# Designing a minibinder for an orphan protein from Bacteroidota

The target is an orphan protein from Bacteroidota.

Target sequence: MQHLYICLISWGWLAFTHPFFISLTEIRYNENSQKLEIAQKIFWDDLELSMEEYLGTHVDVLNSSNKDQLDEQFQKYLLDHQNIKVNGKEIELSIIGYEIEEEAFWFYLESAQTPFENSIEVENSILIAEHETQQNIVQIYVDGKSPKSLLLRKGHEKEILQF

Starting minibinder: MDEDRLEKLERLLKRYDEARARGEDYFEDNEDEIDELFGQLGDEVLYQIYKELKSLYKAFRRYRRR

Co-folded model of the target and the binder:
């Protein structure tokens, strides 16, 4: 009856693994480089769905036959769905690289050089159009200041922080 | 996410921020507090969120060490 036991474990796993809709973003201001350093974790299946809906075309994030096109699609989606202002001024973001680990994409971004004075505003609408319960958790670290966490979601996609 | 779970998530993030402000290794220095929070709440979604935060922190440390 090992067959039945294995089947019951599989059913139990499926029955209790609801899709939870989160993404995670860590932002650190590096005073030496004067740049924001960003890491984002986004589940690959959620990302694929949202990219297909946004771009209006088929997207295969795991097995793309055209990696340059996929990289452009990542760039368009991610940069169109988030914005950061430092000291009230919009700052340009660049994707440095990405990797796949634990069923998620890990994107690494950095900003253009900017002095930091007292405020960071974060706008993040990643995955929100496709999942009304999406929670985009953003953790922000500035050297010598208390870290802060934001919970960005439908109806509250933007928040400004004073340090 | 319902209102009760959202409030619990905000409490988790606040504790995470407070530990990081003290310069602590969030996961090793606060293990008992985290276990108490999730053990008493019994919320599987919040437990999975905790695991993802732990994963992000470890990945970010590896990225920085390069």
């Amino acid at each position: 009856m090992q067959h039945l036991y294995i089947c019951l474990i599989s059913w139990g796993w499926l029955a209790f693994t609801h899709p939870f809709f989160i993404s995670l973003t860590e932002i650190r201001y590096n005073e030496n480089s004067q740049k924001l350093e960003i890491a984002q974790k986004i589940f690959w299946d959620d990302l694929e769905l949202s990219m297909e809906e946004y771009l209006g075309t088929h997207v295969d994030v795991l097995n793309s036959s055209n990696k340059d096109q996929l990289d452009e699609q990542f760039q368009k989606y991610l940069l169109d769905h988030q914005n950061i202002k430092v000291n009230g001024k919009e700052i340009e973001l660049s994707i440095i690289g990405y990797e796949i680990e634990e069923e998620a994409f890990w994107f690494y971004l950095e900003s253009a050089q900017t002095p930091f004075e007292n405020s960071i505003e974060v706008e993040n609408s990643i995955l929100i159009a496709e999942h009304e319960t999406q929670q985009n958790i953003v953790q922000i670290y500035v050297d010598g200041k208390s870290p802060k966490s934001l919970l960005l979601r439908k109806g509250h996609e933007k928040e400004i922080l004073q340090f | 996410m319902d209102e009760d779970r959202l409030e619990k998530l905000e409490r988790l993030l606040k504790r995470y921020d407070e530990a990081r402000a003290r310069g602590e290794d969030y996961f090793e220095d606060n293990e008992d507090e985290i276990d108490e929070l999730f053990g008493q709440l019994g919320d599987e979604v919040l437990y999975q969120i905790y695991k993802e935060l732990k994963s992000l922190y470890k990945a970010f440390r590896r990225y920085r060490r390069r």

All structures and binding outcomes here are computed predictions, with no experiments behind them.

## The middle of helix 3

The starting design served as the template, the best design so far. The first variant made the change Y57N in the binder's helix 3, where the tyrosine had no steady contact with the target. Predicted binding was about the same, so the template stayed. N57 only grazed the target's E26 and R28, suggesting that little depended on this side chain.

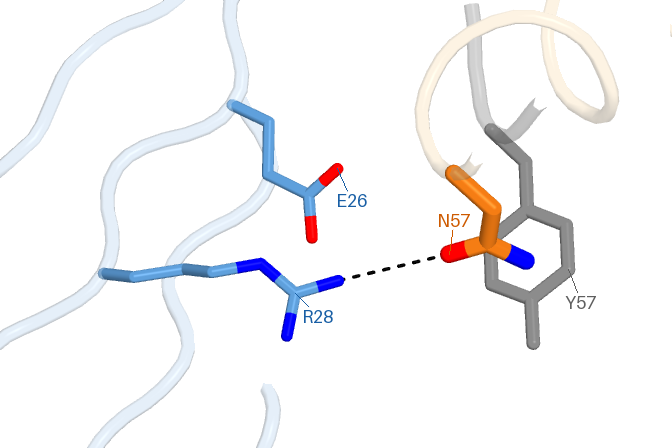
Y57N near the target's E26 and R28, with the old side chain in gray, the new one in orange and target residues in blue. These views use one predicted model apiece and draw its polar contacts as dashes; the discussion ignores those that don't recur across predictions.

## Helix 1 against the target's L151

The binder's L9 rested against the target's L151, and L9D replaced it with aspartate. This was a predicted loss, with no reliable bound structure. Burying a charge against a leucine would probably be costly.

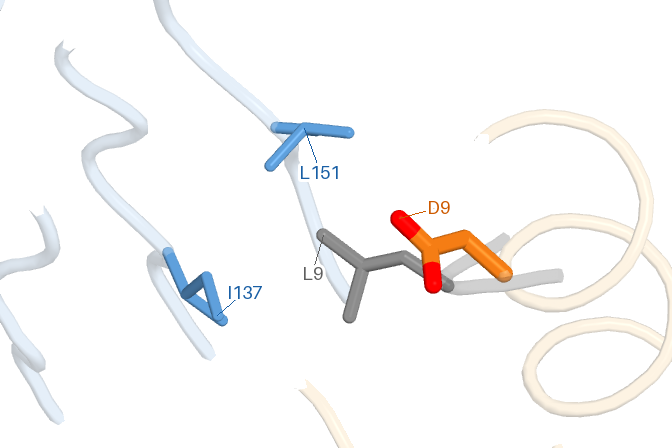
L9D beside the target's I137 and L151, with the variant laid onto the earlier design's pose.

L9G removed the same leucine's side chain altogether. This variant was also expected to be a weaker binder, and its placement was uncertain. Glycine adds no charge, so the simplest reading of both results is that the leucine's hydrophobic packing mattered, although glycine and aspartate are also poorer helix formers.

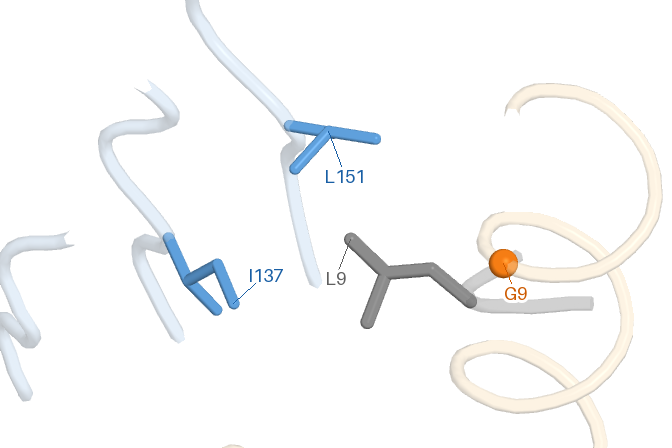
L9G beside the target's I137 and L151.

## The C-terminal ends of helices 1 and 3

R20M and Y63R came together. The binder's R20 had hydrogen-bonded to the target's Y141 and leaned on Y141 and P147, while Y63 lay against the target's Y108. The pair brought a predicted gain and became the template.

The binder shifted, with M20 resting on P147. R63 formed salt bridges to the target's E99 and E101, lay against W106 and hydrogen-bonded to Y108. A positive charge plausibly suited those glutamates, but neither change was tried alone.

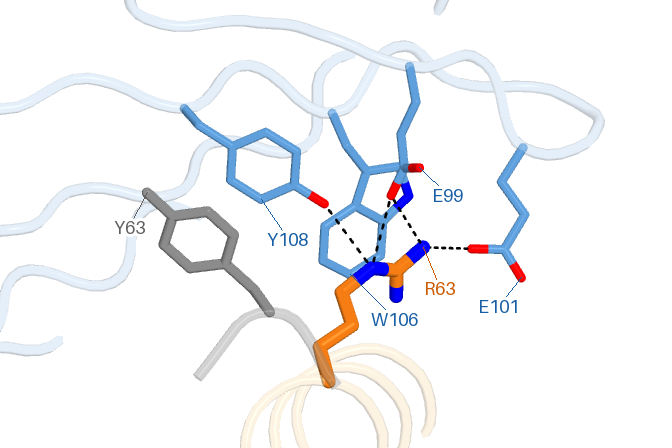
Y63R among the target's E99, E101, W106 and Y108.

Next came R64F. The binder's R64 formed a salt bridge with the target's E26, but also pressed against the target's like-charged R28. The result was a large predicted gain, and F64 was carried forward.

The binder moved again, and the ring settled against the target's E37, I38, I96 and Y108. The change probably both relieved repulsion and covered a largely hydrophobic patch. In this pose, the binder's M20 reached the target's Y141, while R63 had traded its salt bridges for a hydrogen bond to the backbone of the target's I96.

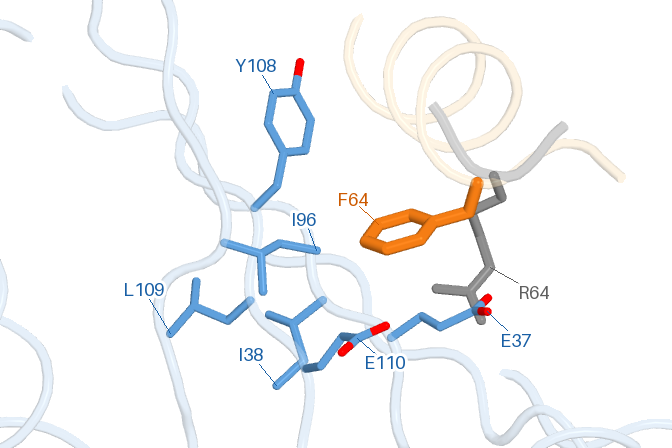
R64F with the target's E37, I38, I96, Y108, L109 and E110, with the old binder laid onto the new pose.

## Helix 3 across the target's strands

One variant combined S55L, L56F, R61Q and R63E. The binder's L56 sat among the target's L24, T25, E26, A39 and W106, and R63 touched the target's I96 and Y108. S55 only brushed the target's E102 and W106, and R61 had no steady partner. A large predicted loss followed, and the template was kept.

F56 additionally reached the target's Q40 and K41, while L55 and Q61 made no lasting contact. E63 lost the backbone hydrogen bond and sat near the target's E99. Repulsion there, or crowding by F56, may explain why the binder shifted and F64 left the target's I96.

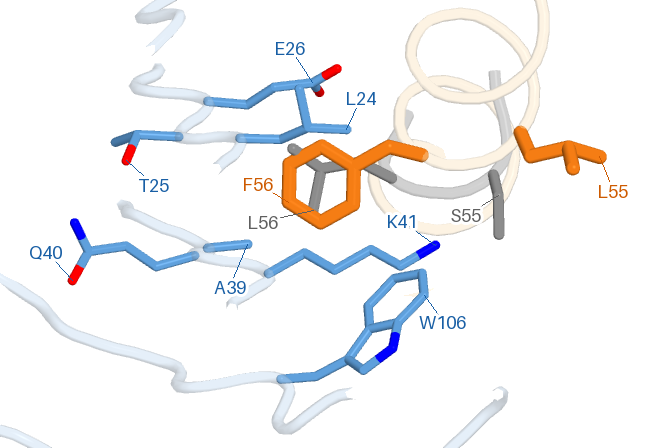
L56F and S55L with the target's L24, T25, E26, A39, Q40, K41 and W106.

Another combined V45T, L56K, Y57F and F64I. The binder's V45 touched the target's F20, Y57 skimmed the target's E26 and Y141, and L56 and F64 occupied their patches on the strands. It was expected to be a much weaker binder and was dropped. No convincing complex emerged. Putting a charge at position 56 and removing the ring at 64 are both plausible causes.

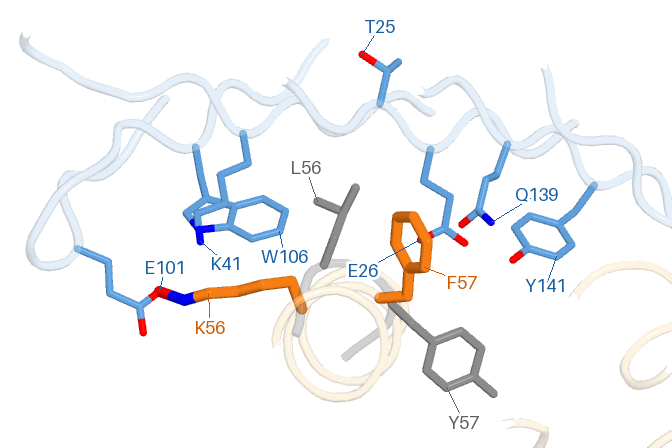
L56K and Y57F with the target's T25, E26, K41, E101, W106, Q139 and Y141.

## Around the edges of helices 1 and 2

R22H altered a binder loop residue with no steady target contact. Predicted binding hardly moved, and the template stayed. The histidine found no partner either, as might be expected away from the interface.

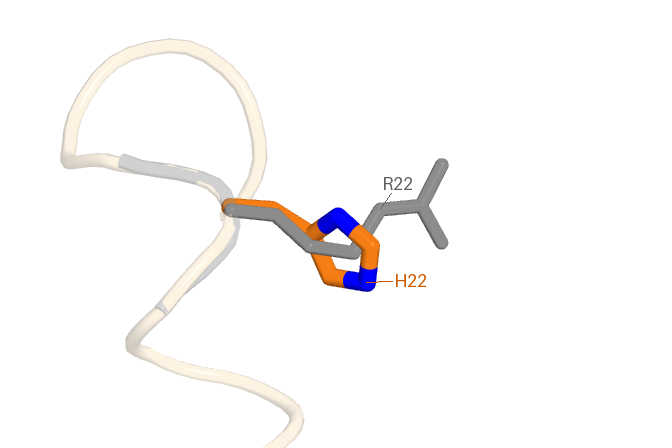
R22H, with no target residue close enough to be drawn.

R5Q, L6I, E24D and G39K were then tried together. The binder's R5 lay against the target's F20, and L6 lightly touched the target's Q135 and L151. E24 and G39, in the binder's helix 2, made no lasting contact. This variant was expected to be a stronger binder, and all four changes entered the template.

Q5 only grazed the target's F20, I6 brushed its L151 and R153, and the helix 2 positions still had no partners. The binder's L9, however, now also reached the target's Q135 and I137. Better seating of helix 1 may have helped, as may replacing a glycine within helix 2, but no single change can be credited.

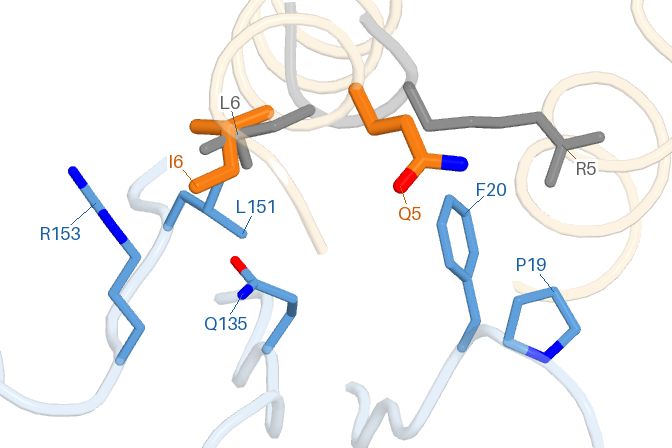
L6I and R5Q near the target's P19, F20, Q135, L151 and R153.

## Beside the target's Y141 and E26

M20Y put an aromatic ring where the binder's methionine lay against the target's Y141. The outcome was a predicted loss, so M20 stayed. Yet Y20 touched both Y141 and P147 and hydrogen-bonded to the target's E26. The contacts do not explain this result.

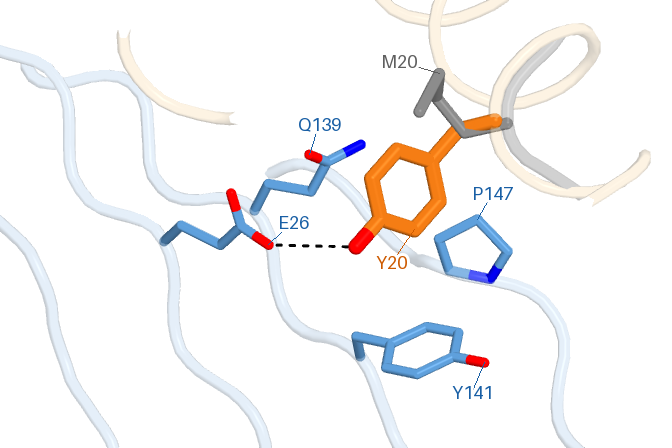
M20Y among the target's E26, Q139, Y141 and P147.

Y57N returned, this time with D32A. The binder's Y57 skimmed the target's E26 and Y141, and D32 had no steady partner. With predicted binding essentially level, neither change was kept. A32 made no lasting contact, and N57 hydrogen-bonded to E26. Such a bond may add little at an exposed edge, where water can serve as well.

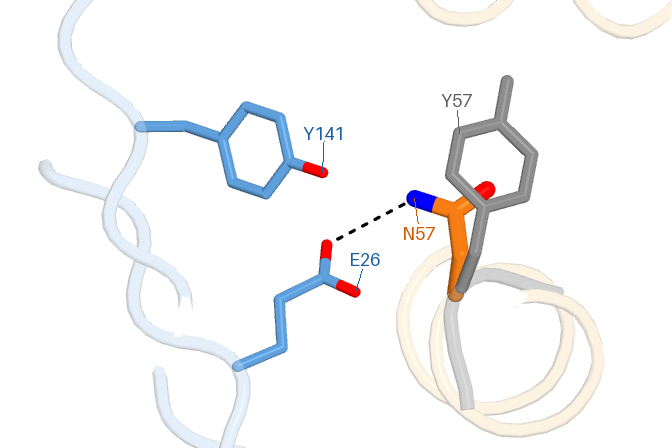
Y57N near the target's E26 and Y141.

## The central face and its polar neighbors

D17Q, L56A, F60M and R63L spanned both contacting helices. The binder's D17 lay against the target's K148 and hydrogen-bonded to S149, including its backbone. F60 covered the target's E26, R28, E37, I38 and A39, between L56 near the target's W106 and R63 at its I96 and Y108. Together they produced a large predicted loss and were discarded.

Q17 exchanged the S149 bonds for one to the backbone of the target's P147. A56 reached only L24 and W106, M60 left R28 for the target's I27, and L63 kept Y108 but lost the bond to I96. Thinner packing and lost hydrogen bonds could both have contributed.

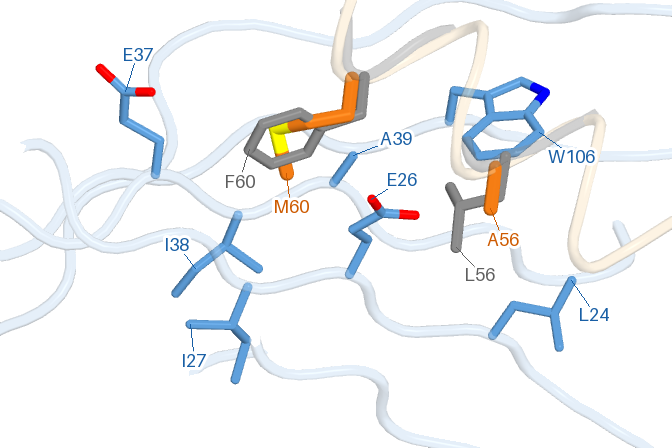
F60M and L56A with the target's L24, E26, I27, E37, I38, A39 and W106.

E52N and L56V changed the binder's salt bridge to the target's K41 and the leucine spanning the target's L24, T25, E26, A39 and W106. There was no clear predicted gain or loss, and the template stood.

V56 touched K41 and W106, while N52 rested on L24. Both N52 and the binder's S55 hydrogen-bonded to K41. These contacts may have compensated for the smaller side chain and the missing salt bridge.

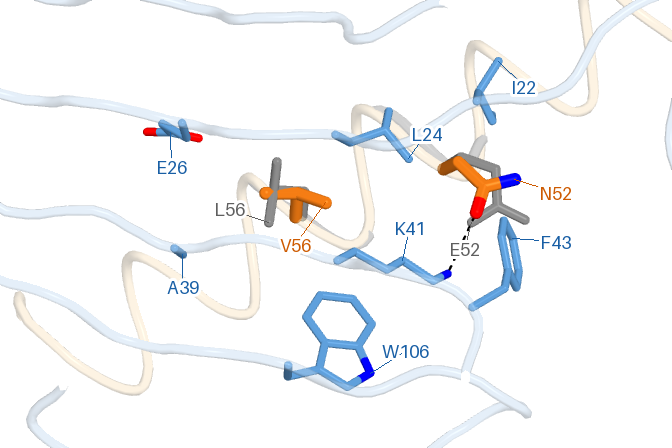
L56V and E52N with the target's I22, L24, E26, A39, K41, F43 and W106.

A21H, V45M, L56H and F64D formed the next variant. The binder's A21 brushed the target's S146 and P147, V45 touched its F20, L56 lay by its L24 and W106, and F64 covered the patch around its I38 and I96. The combination was expected to bind much more weakly and was set aside.

H21 hydrogen-bonded to S146, and M45 and H56 kept their predecessors' neighbors. D64 formed a salt bridge with the target's R28, but sat near its like-charged E37 and abandoned the hydrophobic patch. That is a likely cause, though the more polar H56 may also have fitted poorly.

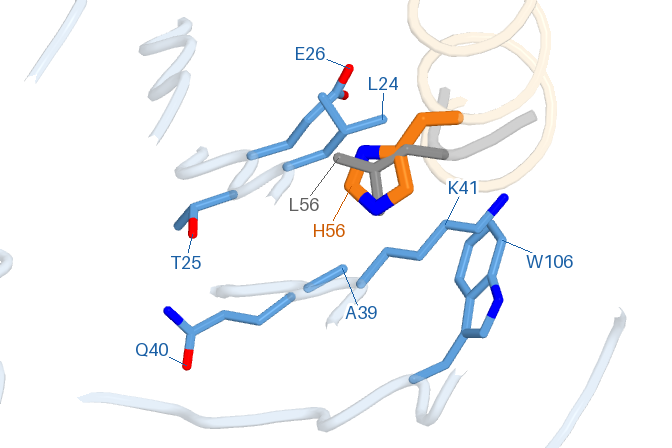
L56H with the target's L24, T25, E26, A39, Q40, K41 and W106.

## Along the length of helix 3

Q5H accompanied E52Q, L53F and F64L. The binder's Q5 grazed the target's F20, E52 paired with its K41, L53 rested on its Q139, and F64 lay against its E37, I38, I96 and Y108. The predicted loss was large, leaving the template in place. No dependable pose was found. Leucine may have been too small to replace the ring at 64, or F53 too bulky.

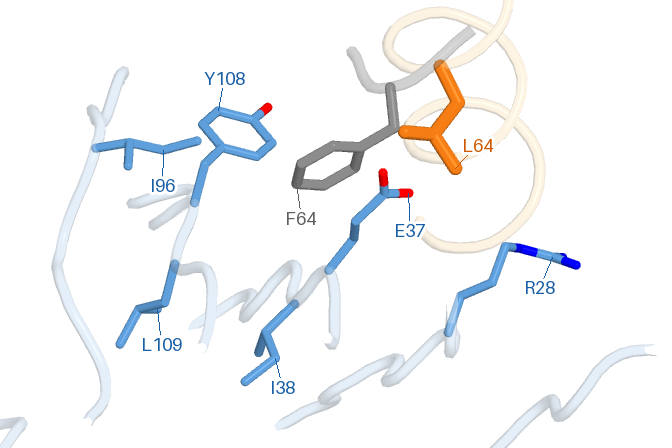
F64L with the target's R28, E37, I38, I96, Y108 and L109.

I49Q, Y57P, F60M and R66S were also combined. The binder's I49 touched the target's F20, and F60 covered the area around its E26 and A39. Y57 and R66 made only glancing contacts, the former with the target's E26 and Y141 and the latter with its R28. This variant was expected to be a far weaker binder and was not kept. It could not be placed reliably. Proline probably disrupted helix 3, though the changes at 49 and 60 may also have cost packing.

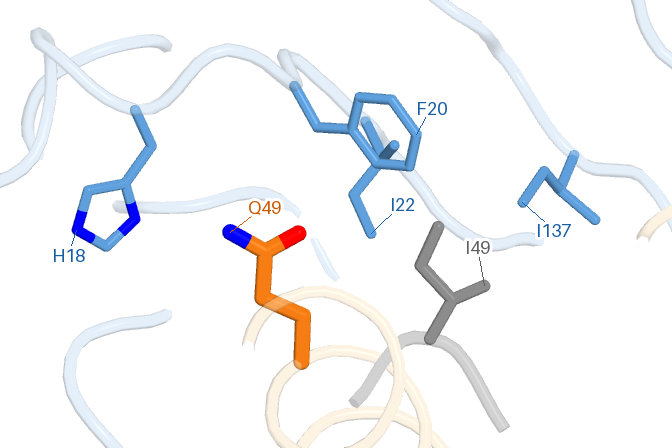
I49Q near the target's H18, F20, I22 and I137, with the variant laid onto the earlier design's pose.

## The whole interface

The best design carried R5Q, L6I, R20M, E24D, G39K, Y63R and R64F. It had a confidently modelled interface and was expected to be a much stronger binder than the start.

Final minibinder: MDEDQIEKLERLLKRYDEAMARGDDYFEDNEDEIDELFKQLGDEVLYQIYKELKSLYKAFRRRFRR

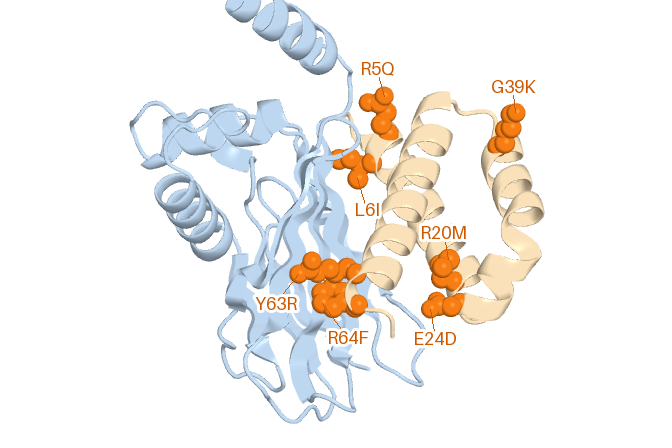
The final complex, with the target in pale blue, the binder in pale orange and side chains that differ from the start as orange spheres.

The predictions favor two helices laying hydrophobic side chains across the target's strands. Single changes give the clearest evidence: phenylalanine at binder position 64 against the target's I38, I96 and Y108; leucine at 9 against its L151 and I137; and methionine rather than tyrosine at 20 beside its Y141.

Combined changes give more tentative support to an aliphatic residue at binder position 56, leucine or perhaps valine, and to phenylalanine at 60. They also suggest keeping D17 for hydrogen bonds to the target's S149, R63 for the backbone of its I96, a polar partner at 52 for its K41, and hydrophobic residues at 45 and 49 against its F20. Binder positions 22, 32 and 57 appear more tolerant.

The predictions argue against aspartate or glycine at binder position 9, charged residues at 64 and, less certainly, acid at 63 or proline within helix 3. They favor hydrophobic side chains that fit these patches over extra hydrogen bonds at the rim.